# Fitting a helical minibinder to transaldolase

How can a small binder grip a surface where nonpolar patches lie among lysines and aspartates? Burying hydrocarbon is generally favorable, but stripping water from a charge is costly unless the charge gains a partner. This site on an Oceanospirillaceae transaldolase posed that problem for a 71-residue minibinder.

Target sequence: MEWLLDSADVKDWKRVSPTGLFSAVTTNPLLIQRAGLHCSIDIYKALLDQAMDLGFNHLQLQVFGDDWEAMAEKILSISDNTLVKIPANEKGFALATQLAVPERTTITGVYSVHLGAAAERLGAAYAAPYYARLAESNRDVEVILAGLRAACQNTKILVASLRSIDQFEHLVTLGHRCFTIPGALLNDLLSDEMTEAAIAQFEEAAKS

Starting binder: RRDHSLPEQAVAFLIDARVAADEDGDAATADALLQQARDVADRVPKDHESYPELQSMAQNLQDHFDEFFGR

Structure prediction before any mutation:
Amino acid sequence: MEWLLDSADVKDWKRVSPTGLFSAVTTNPLLIQRAGLHCSIDIYKALLDQAMDLGFNHLQLQVFGDDWEAMAEKILSISDNTLVKIPANEKGFALATQLAVPERTTITGVYSVHLGAAAERLGAAYAAPYYARLAESNRDVEVILAGLRAACQNTKILVASLRSIDQFEHLVTLGHRCFTIPGALLNDLLSDEMTEAAIAQFEEAAKS
Amino acid sequence: RRDHSLPEQAVAFLIDARVAADEDGDAATADALLQQARDVADRVPKDHESYPELQSMAQNLQDHFDEFFGR
């Protein structure tokens, strides 16, 4: 079981770091914008420093702008603990091949079985499907995920775009073992009303 | 250990300022850290690619503090 944190908000990182439950952090340009930051190498370096200080194993950073090759090289040179996130399209696959560091590569934006098969063919460390976005589309998310489980024997299916704990539990039931979890789900993920009620009862009993 | 450029230093202060506000509710610390970010960002050469981005991020964070603290 592998949990990554899908957030560029350092408040979320500081919250979960003490739990030991999250091994790494994933970001993307939208999450960085939501955190009040801009995409740049200087911001990426600052985020990496925060992630390492908090004890995460790695930080995943997405290529952007007019020159993805230059950005990927800069991301990888920040530290041995960065992974580059590359969009699942022809340009991205050519870039991943050219970089030749599959163990430090996440193929992101995987909405179809054939894109996941491409990530597996390239030996990428991770392929990231967006579960809730697929579920909200005209596509059959369950068929696509079944195809990804069949295609990705070595590449980890890093399930992203979770909207609820029910989706997380559903995916666990189907055999998914690798997730990047949004900050918005942390309250629901890390607690249960029945557990809290039992704790309150135990604490009341201990007062005697 | 890595030498931190002026843009990297400014971003580190912006991150810390936001945490002080959002997690700790500490307006005084948040304001002090934002001022430190601004002081460092002002030392970045105006023709550096990061200069306008740092000024924008600092102003957006100031606007966030004004709303978050009811100013």

All structures and binding effects here were computed, and only experiments could confirm them. Each variant was compared with the baseline, meaning the best design so far. The first baseline was the starting binder, which could not be placed reliably on the target.

## 1. Asp22 to glutamate, Ser50 to alanine

Glutamate in place of the binder's Asp22 (helix 1), with alanine in place of Ser50 (helix 3), was predicted to weaken binding. Neither design had a dependable placement, so contacts could not explain the loss.

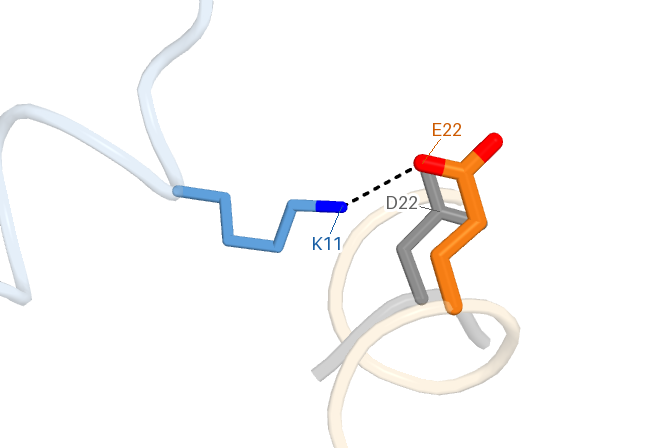
Glutamate in place of Asp22 near target Lys11, with the old side chain gray, the new one orange and target residues blue. In every panel, a dashed line is a polar contact in that particular model; the text counts only contacts that most of the models share.

## 2. Asp22 to tyrosine

With tyrosine in place of Asp22, the binder was predicted to bind worse. Trading a charge for an aromatic ring left the placement uncertain and the cause unclear.

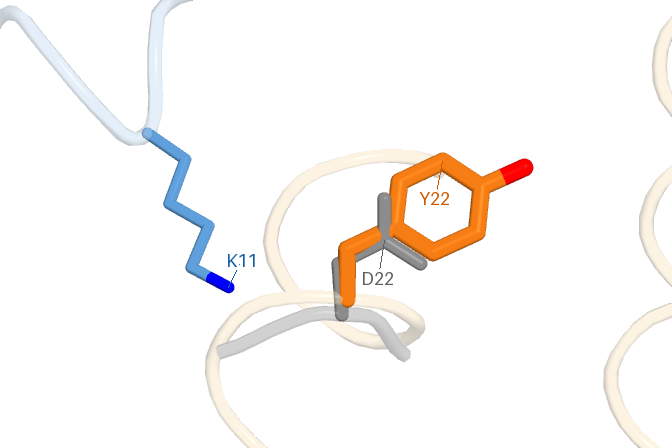
Tyrosine in place of Asp22, with target Lys11.

## 3. Ser50 to alanine, Met57 to tyrosine

Alanine in place of Ser50 and tyrosine in place of Met57, both in helix 3, were expected to reduce affinity. Again no reliable interface emerged, and the starting binder remained the baseline.

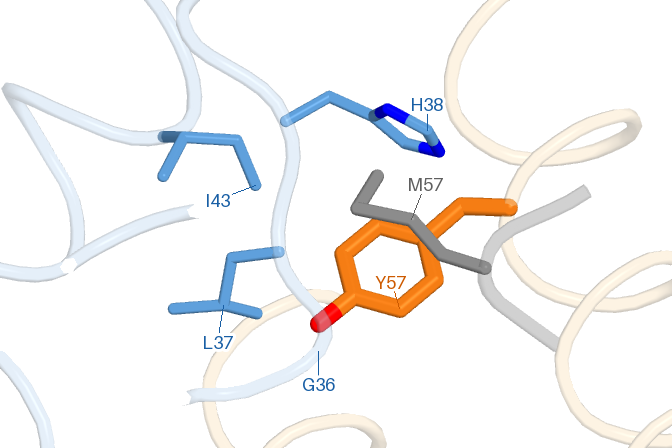
Tyrosine in place of Met57, with target Leu37, His38 and Ile43.

## 4. Ala12 to leucine

Leucine in place of Ala12 was predicted to strengthen binding. The binder now took a defined position, with this helix 1 leucine against target Ala46 and Gln50. The longer side chain probably covered surface that a methyl group could not reach. This became the baseline.

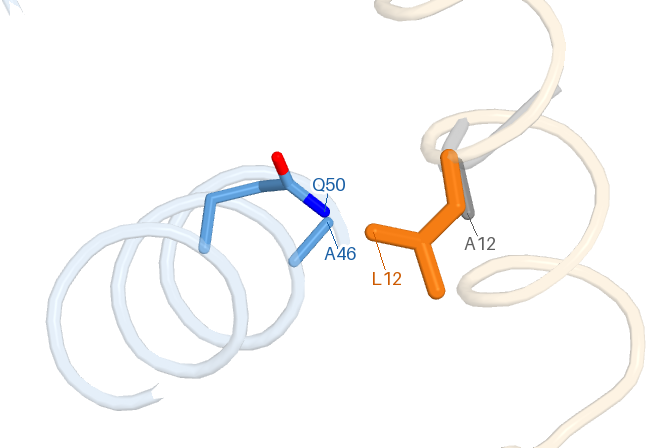
Leucine in place of Ala12, with target Ala46 and Gln50.

## 5. Ile15 to leucine

With leucine in place of Ile15, predicted affinity decreased sharply. The helix 1 isoleucine had rested on target Val10, whereas the variant had no clear placement. Since the two residues are isomers, shape apparently mattered beyond hydrophobicity.

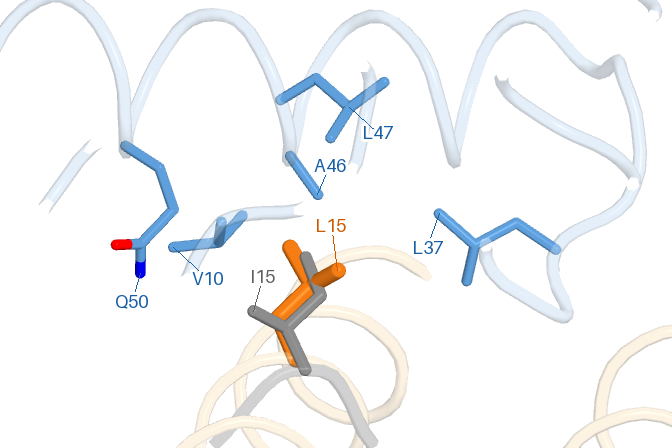
Leucine in place of Ile15, with target Val10, Leu37 and Leu47.

## 6. Glu8 to valine

Valine in place of Glu8 was expected to enhance affinity greatly. The helix 1 glutamate had touched target Lys45 but lay near the like-charged Asp49. Valine nestled against target Asp42, Lys45 and Ala46, while binder His4 and Leu12 gained contact with Asp49. Relieved repulsion and closer packing plausibly both helped, and the mutation was kept.

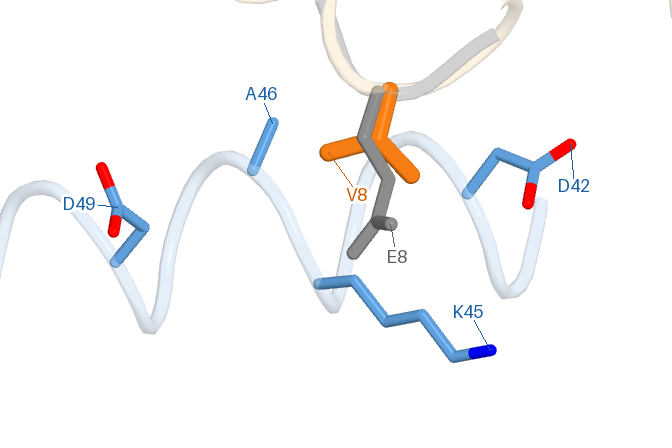
Valine in place of Glu8, with target Asp42, Lys45, Ala46 and Asp49.

## 7. Val19 to glutamine

Glutamine in place of Val19 made the design much less likely to bind, by the model. The helix 1 valine had lain against target Val10 and Lys11, and the placement became uncertain without it. A polar amide probably suited that hydrocarbon surface poorly.

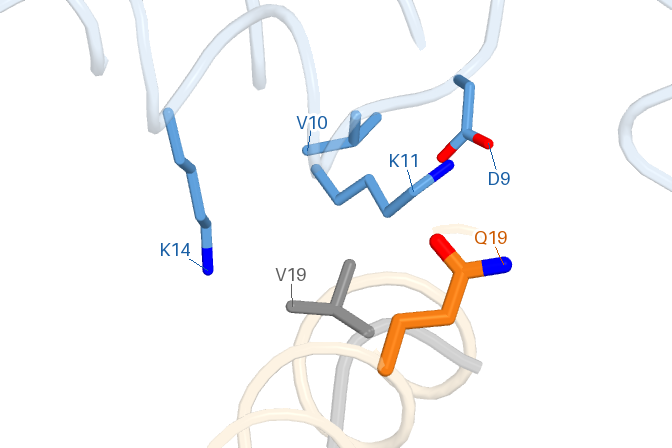
Glutamine in place of Val19, overlaid on the earlier pose, with target Val10 and Lys11.

## 8. Ala20 to valine, Glu23 to lysine

With valine in place of Ala20 and lysine in place of Glu23, both in helix 1, predicted affinity increased. Position 20 made no lasting target contact either way. Glu23 had only grazed target Lys11, whereas Lys23 settled against it, as did binder Asp22. Packing may have outweighed the pairing of like charges, although neither mutation was tested alone. Both were carried forward.

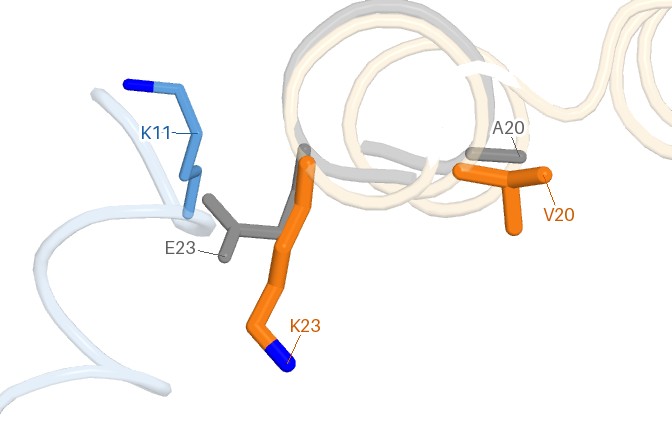
Lysine in place of Glu23 and valine in place of Ala20, with target Lys11.

## 9. Arg2 to aspartate, Leu12 to phenylalanine

Aspartate in place of Arg2 and phenylalanine in place of Leu12 were predicted to weaken binding severely. The loop arginine had formed salt bridges with target Asp49 and Asp53, and Leu12 had met target Ala46, Asp49 and Gln50. Charge repulsion, an oversized ring or both could explain why the binder lost its defined position.

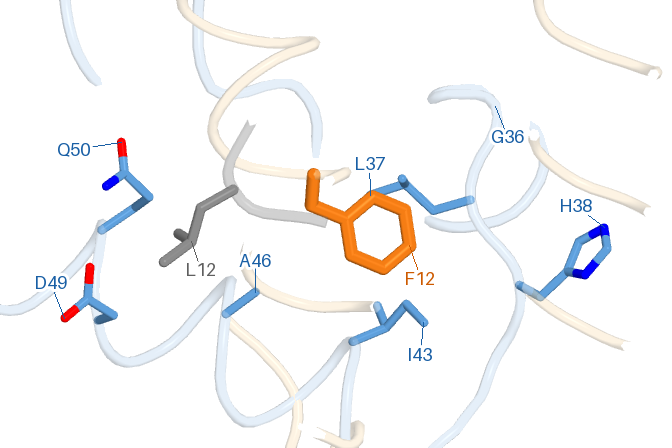
Phenylalanine in place of Leu12, overlaid on the earlier pose, with target Ala46, Asp49 and Gln50.

## 10. Ser5 to lysine, Val8 to tyrosine

The variant with lysine in place of Ser5 and tyrosine in place of Val8 was predicted to bind far worse. The loop serine had merely brushed target Asp42, while Val8 had fitted against Asp42, Lys45 and Ala46. No dependable placement remained. Crowding by tyrosine seemed plausible, but the lysine could have contributed.

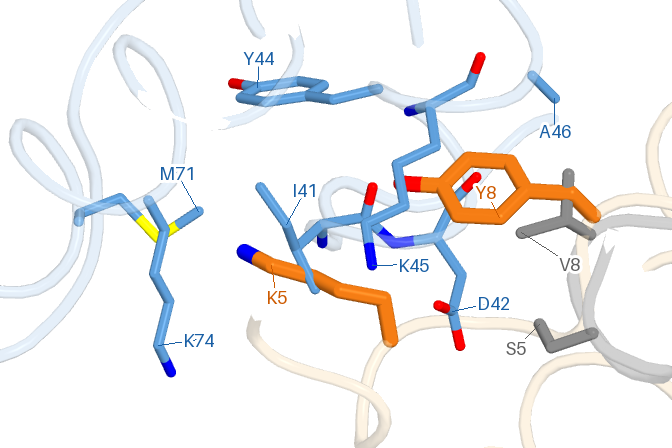
Tyrosine in place of Val8 and lysine in place of Ser5, overlaid on the earlier pose, with target Asp42, Lys45 and Ala46.

## 11. Asp16 to threonine

Threonine in place of Asp16 was expected to reduce affinity. The aspartate had lightly touched target Lys14 and Gln50, and threonine held no steady contact. It may have forfeited attraction to the lysine, or suited helix 1 less well.

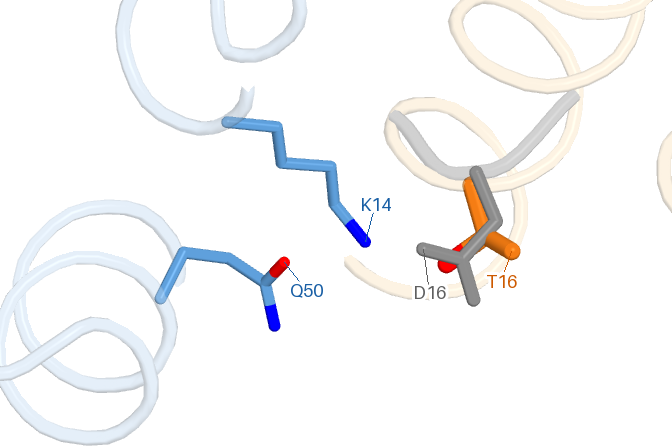
Threonine in place of Asp16, with target Lys14 and Gln50.

## 12. Val11 to isoleucine, Asn60 to glutamate

Isoleucine in place of Val11 (helix 1) and glutamate in place of Asn60 (helix 3) were predicted to strengthen binding. Isoleucine kept valine's contacts with target Ile43 and Ala46 and also reached Asp42. Glu60 hydrogen-bonded to target His38, where asparagine had lacked a steady partner. Binder Glu53 also bonded to His38, and binder Ile15 reached target Leu37. Either mutation could have driven the gain, and both entered the baseline.

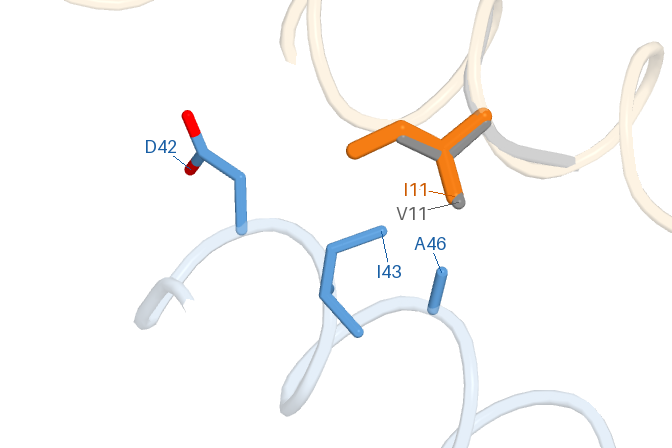
Isoleucine in place of Val11, with target Asp42, Ile43 and Ala46.

## 13. Leu12 to isoleucine, Asp22 to glutamate

With isoleucine in place of Leu12 and glutamate in place of Asp22, predicted affinity decreased steeply. Leu12 had contacted target Ala46 and Gln50, and Asp22 had leaned on target Lys11 despite the nearby negative charge of target Asp9. The binder adopted a different pose in which neither new residue engaged the target consistently.

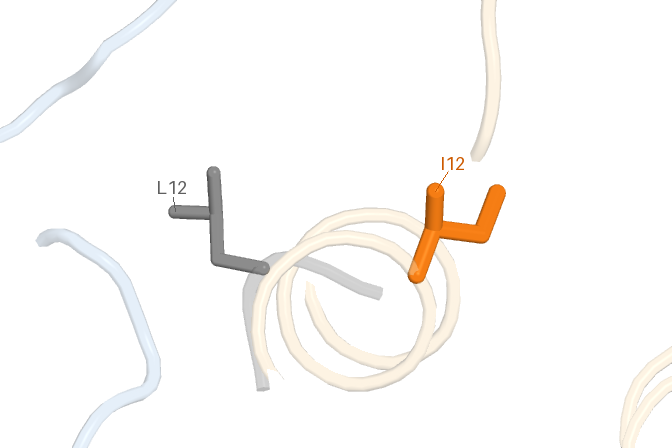
Isoleucine in place of Leu12, with the old binder overlaid on the new pose and no target residue close enough to draw.

## 14. Arg2 to methionine

Methionine in place of Arg2 left predicted affinity about the same. The salt bridge to target Asp49 disappeared and methionine found no steady partner, suggesting that this loop interaction contributed little. The baseline kept arginine.

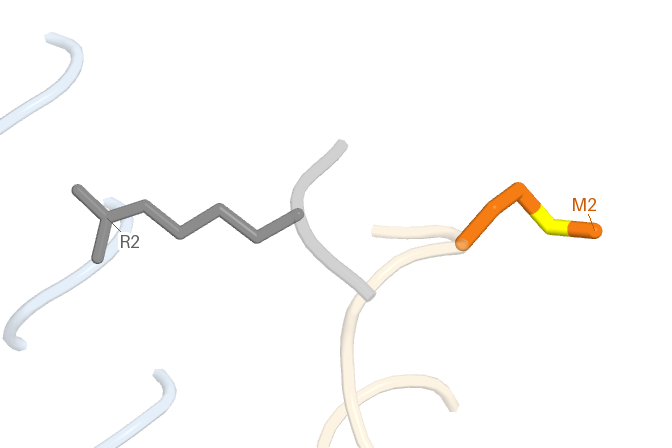
Methionine in place of Arg2, with the old binder overlaid on the new pose and no target residue within drawing range.

## 15. Glu53 to lysine

With lysine in place of Glu53, the binder was predicted to bind about equally well. This helix 3 position traded its hydrogen bond to target His38 for packing against that residue and a hydrogen bond to the backbone of target Cys39. The exchange apparently balanced out, and Glu53 stayed.

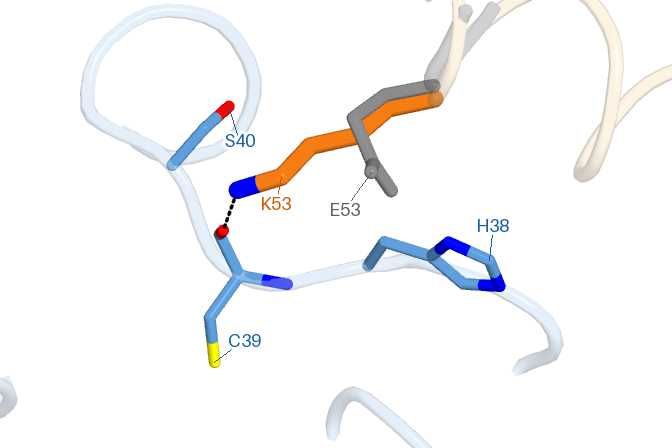
Lysine in place of Glu53, with target His38, Cys39 and Ser40.

## 16. Ile11 to lysine

Lysine in place of Ile11 made the design far less likely to bind, by the model. Isoleucine had covered target Asp42, Ile43 and Ala46, and the variant could not be placed reliably. Burying a charge against Ile43 and Ala46 probably cost more than Asp42 could repay.

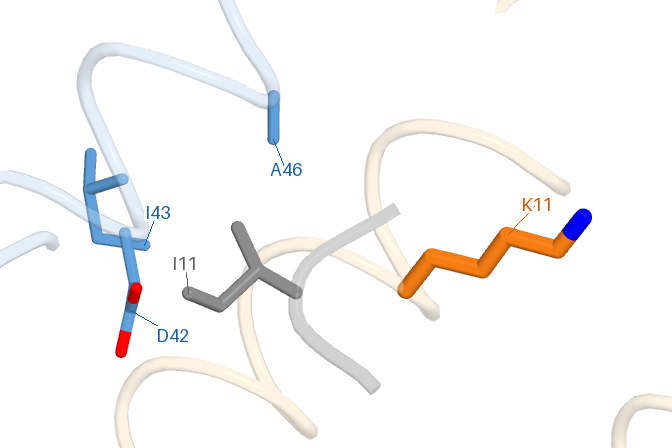
Lysine in place of Ile11, with target Asp42, Ile43 and Ala46.

## 17. Leu12 to isoleucine

Isoleucine in place of Leu12 left predicted binding essentially unchanged. It retained contact with target Ala46 and exchanged Gln50 for Asp49. This tolerance suggested that the loss in variant 13 came from Glu22 or from the combination. Leucine remained in the baseline.

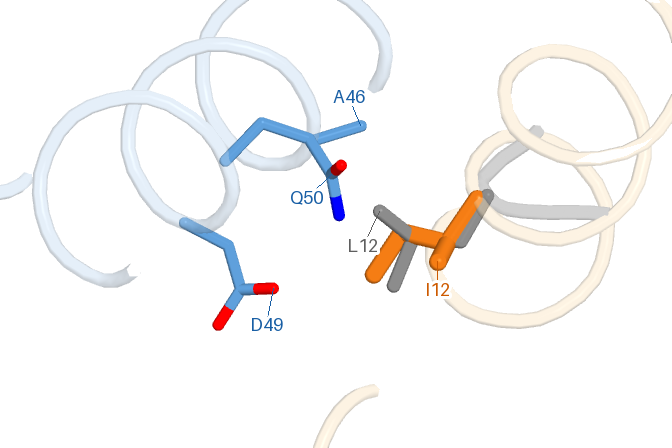
Isoleucine in place of Leu12, with target Ala46, Asp49 and Gln50.

## 18. Leu12 to isoleucine, Val19 to lysine

Isoleucine in place of Leu12 and lysine in place of Val19 were expected to reduce affinity greatly. The pose changed, separating position 12 from target Ala46 and Gln50, and position 19 from target Val10 and Lys11. Since isoleucine alone had been tolerated, the likelier cause was the new lysine, perhaps repelled by target Lys11 and poorly matched to Val10.

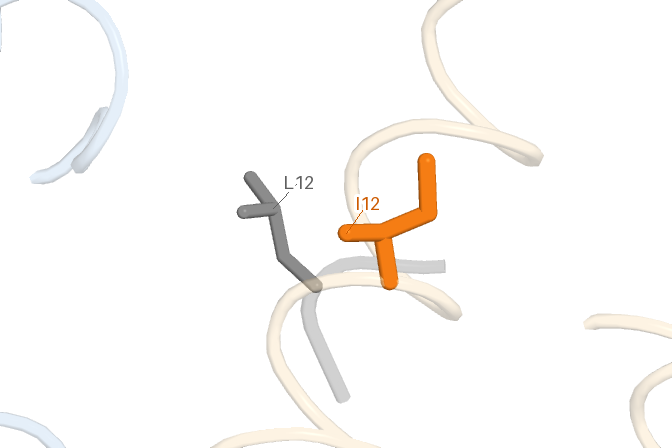
Isoleucine in place of Leu12, with the old binder overlaid on the new pose and no target residue near enough to show.

## What the predictions favored

Variant 12 was the best overall, with a confidently modelled interface and far better predicted binding than the start. Its accumulated mutations gave it Val8, Ile11, Leu12, Val20, Lys23 and Glu60.

Final binder: RRDHSLPVQAILFLIDARVVADKDGDAATADALLQQARDVADRVPKDHESYPELQSMAQELQDHFDEFFGR

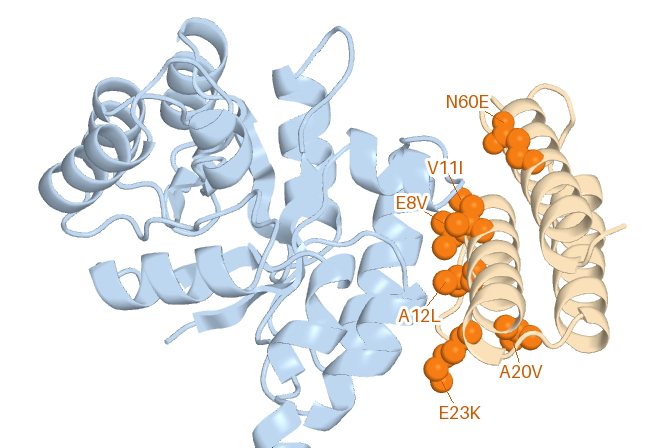
The final complex, with the target pale blue, the binder pale orange and side chains that differ from the start as orange spheres.

The predictions favored an aliphatic stripe along binder helix 1. Valine at 8, isoleucine at 11 and leucine or isoleucine at 12 gathered around target Ala46. Farther along, isoleucine at 15 met target Val10 and Leu37, and valine at 19 met target Val10 and Lys11.

Mostly polar residues bordered this stripe. Binder Asp22 and Lys23 lay against target Lys11, while helix 3 offered hydrogen bonds to target Asp42 and His38 and set Met57 against Leu37, His38 and Ile43. Binder positions 2 and 53 were more forgiving, accepting methionine and lysine respectively.

The predictions argued against charged or polar replacements at binder positions 8, 11 and 19, leucine at 15 and threonine at 16. Aromatic rings at 8 and 12 also looked unfavorable, although each was tested only alongside another mutation. Overall, they favored compact, well-matched hydrocarbon in the center, with charges kept to the rim.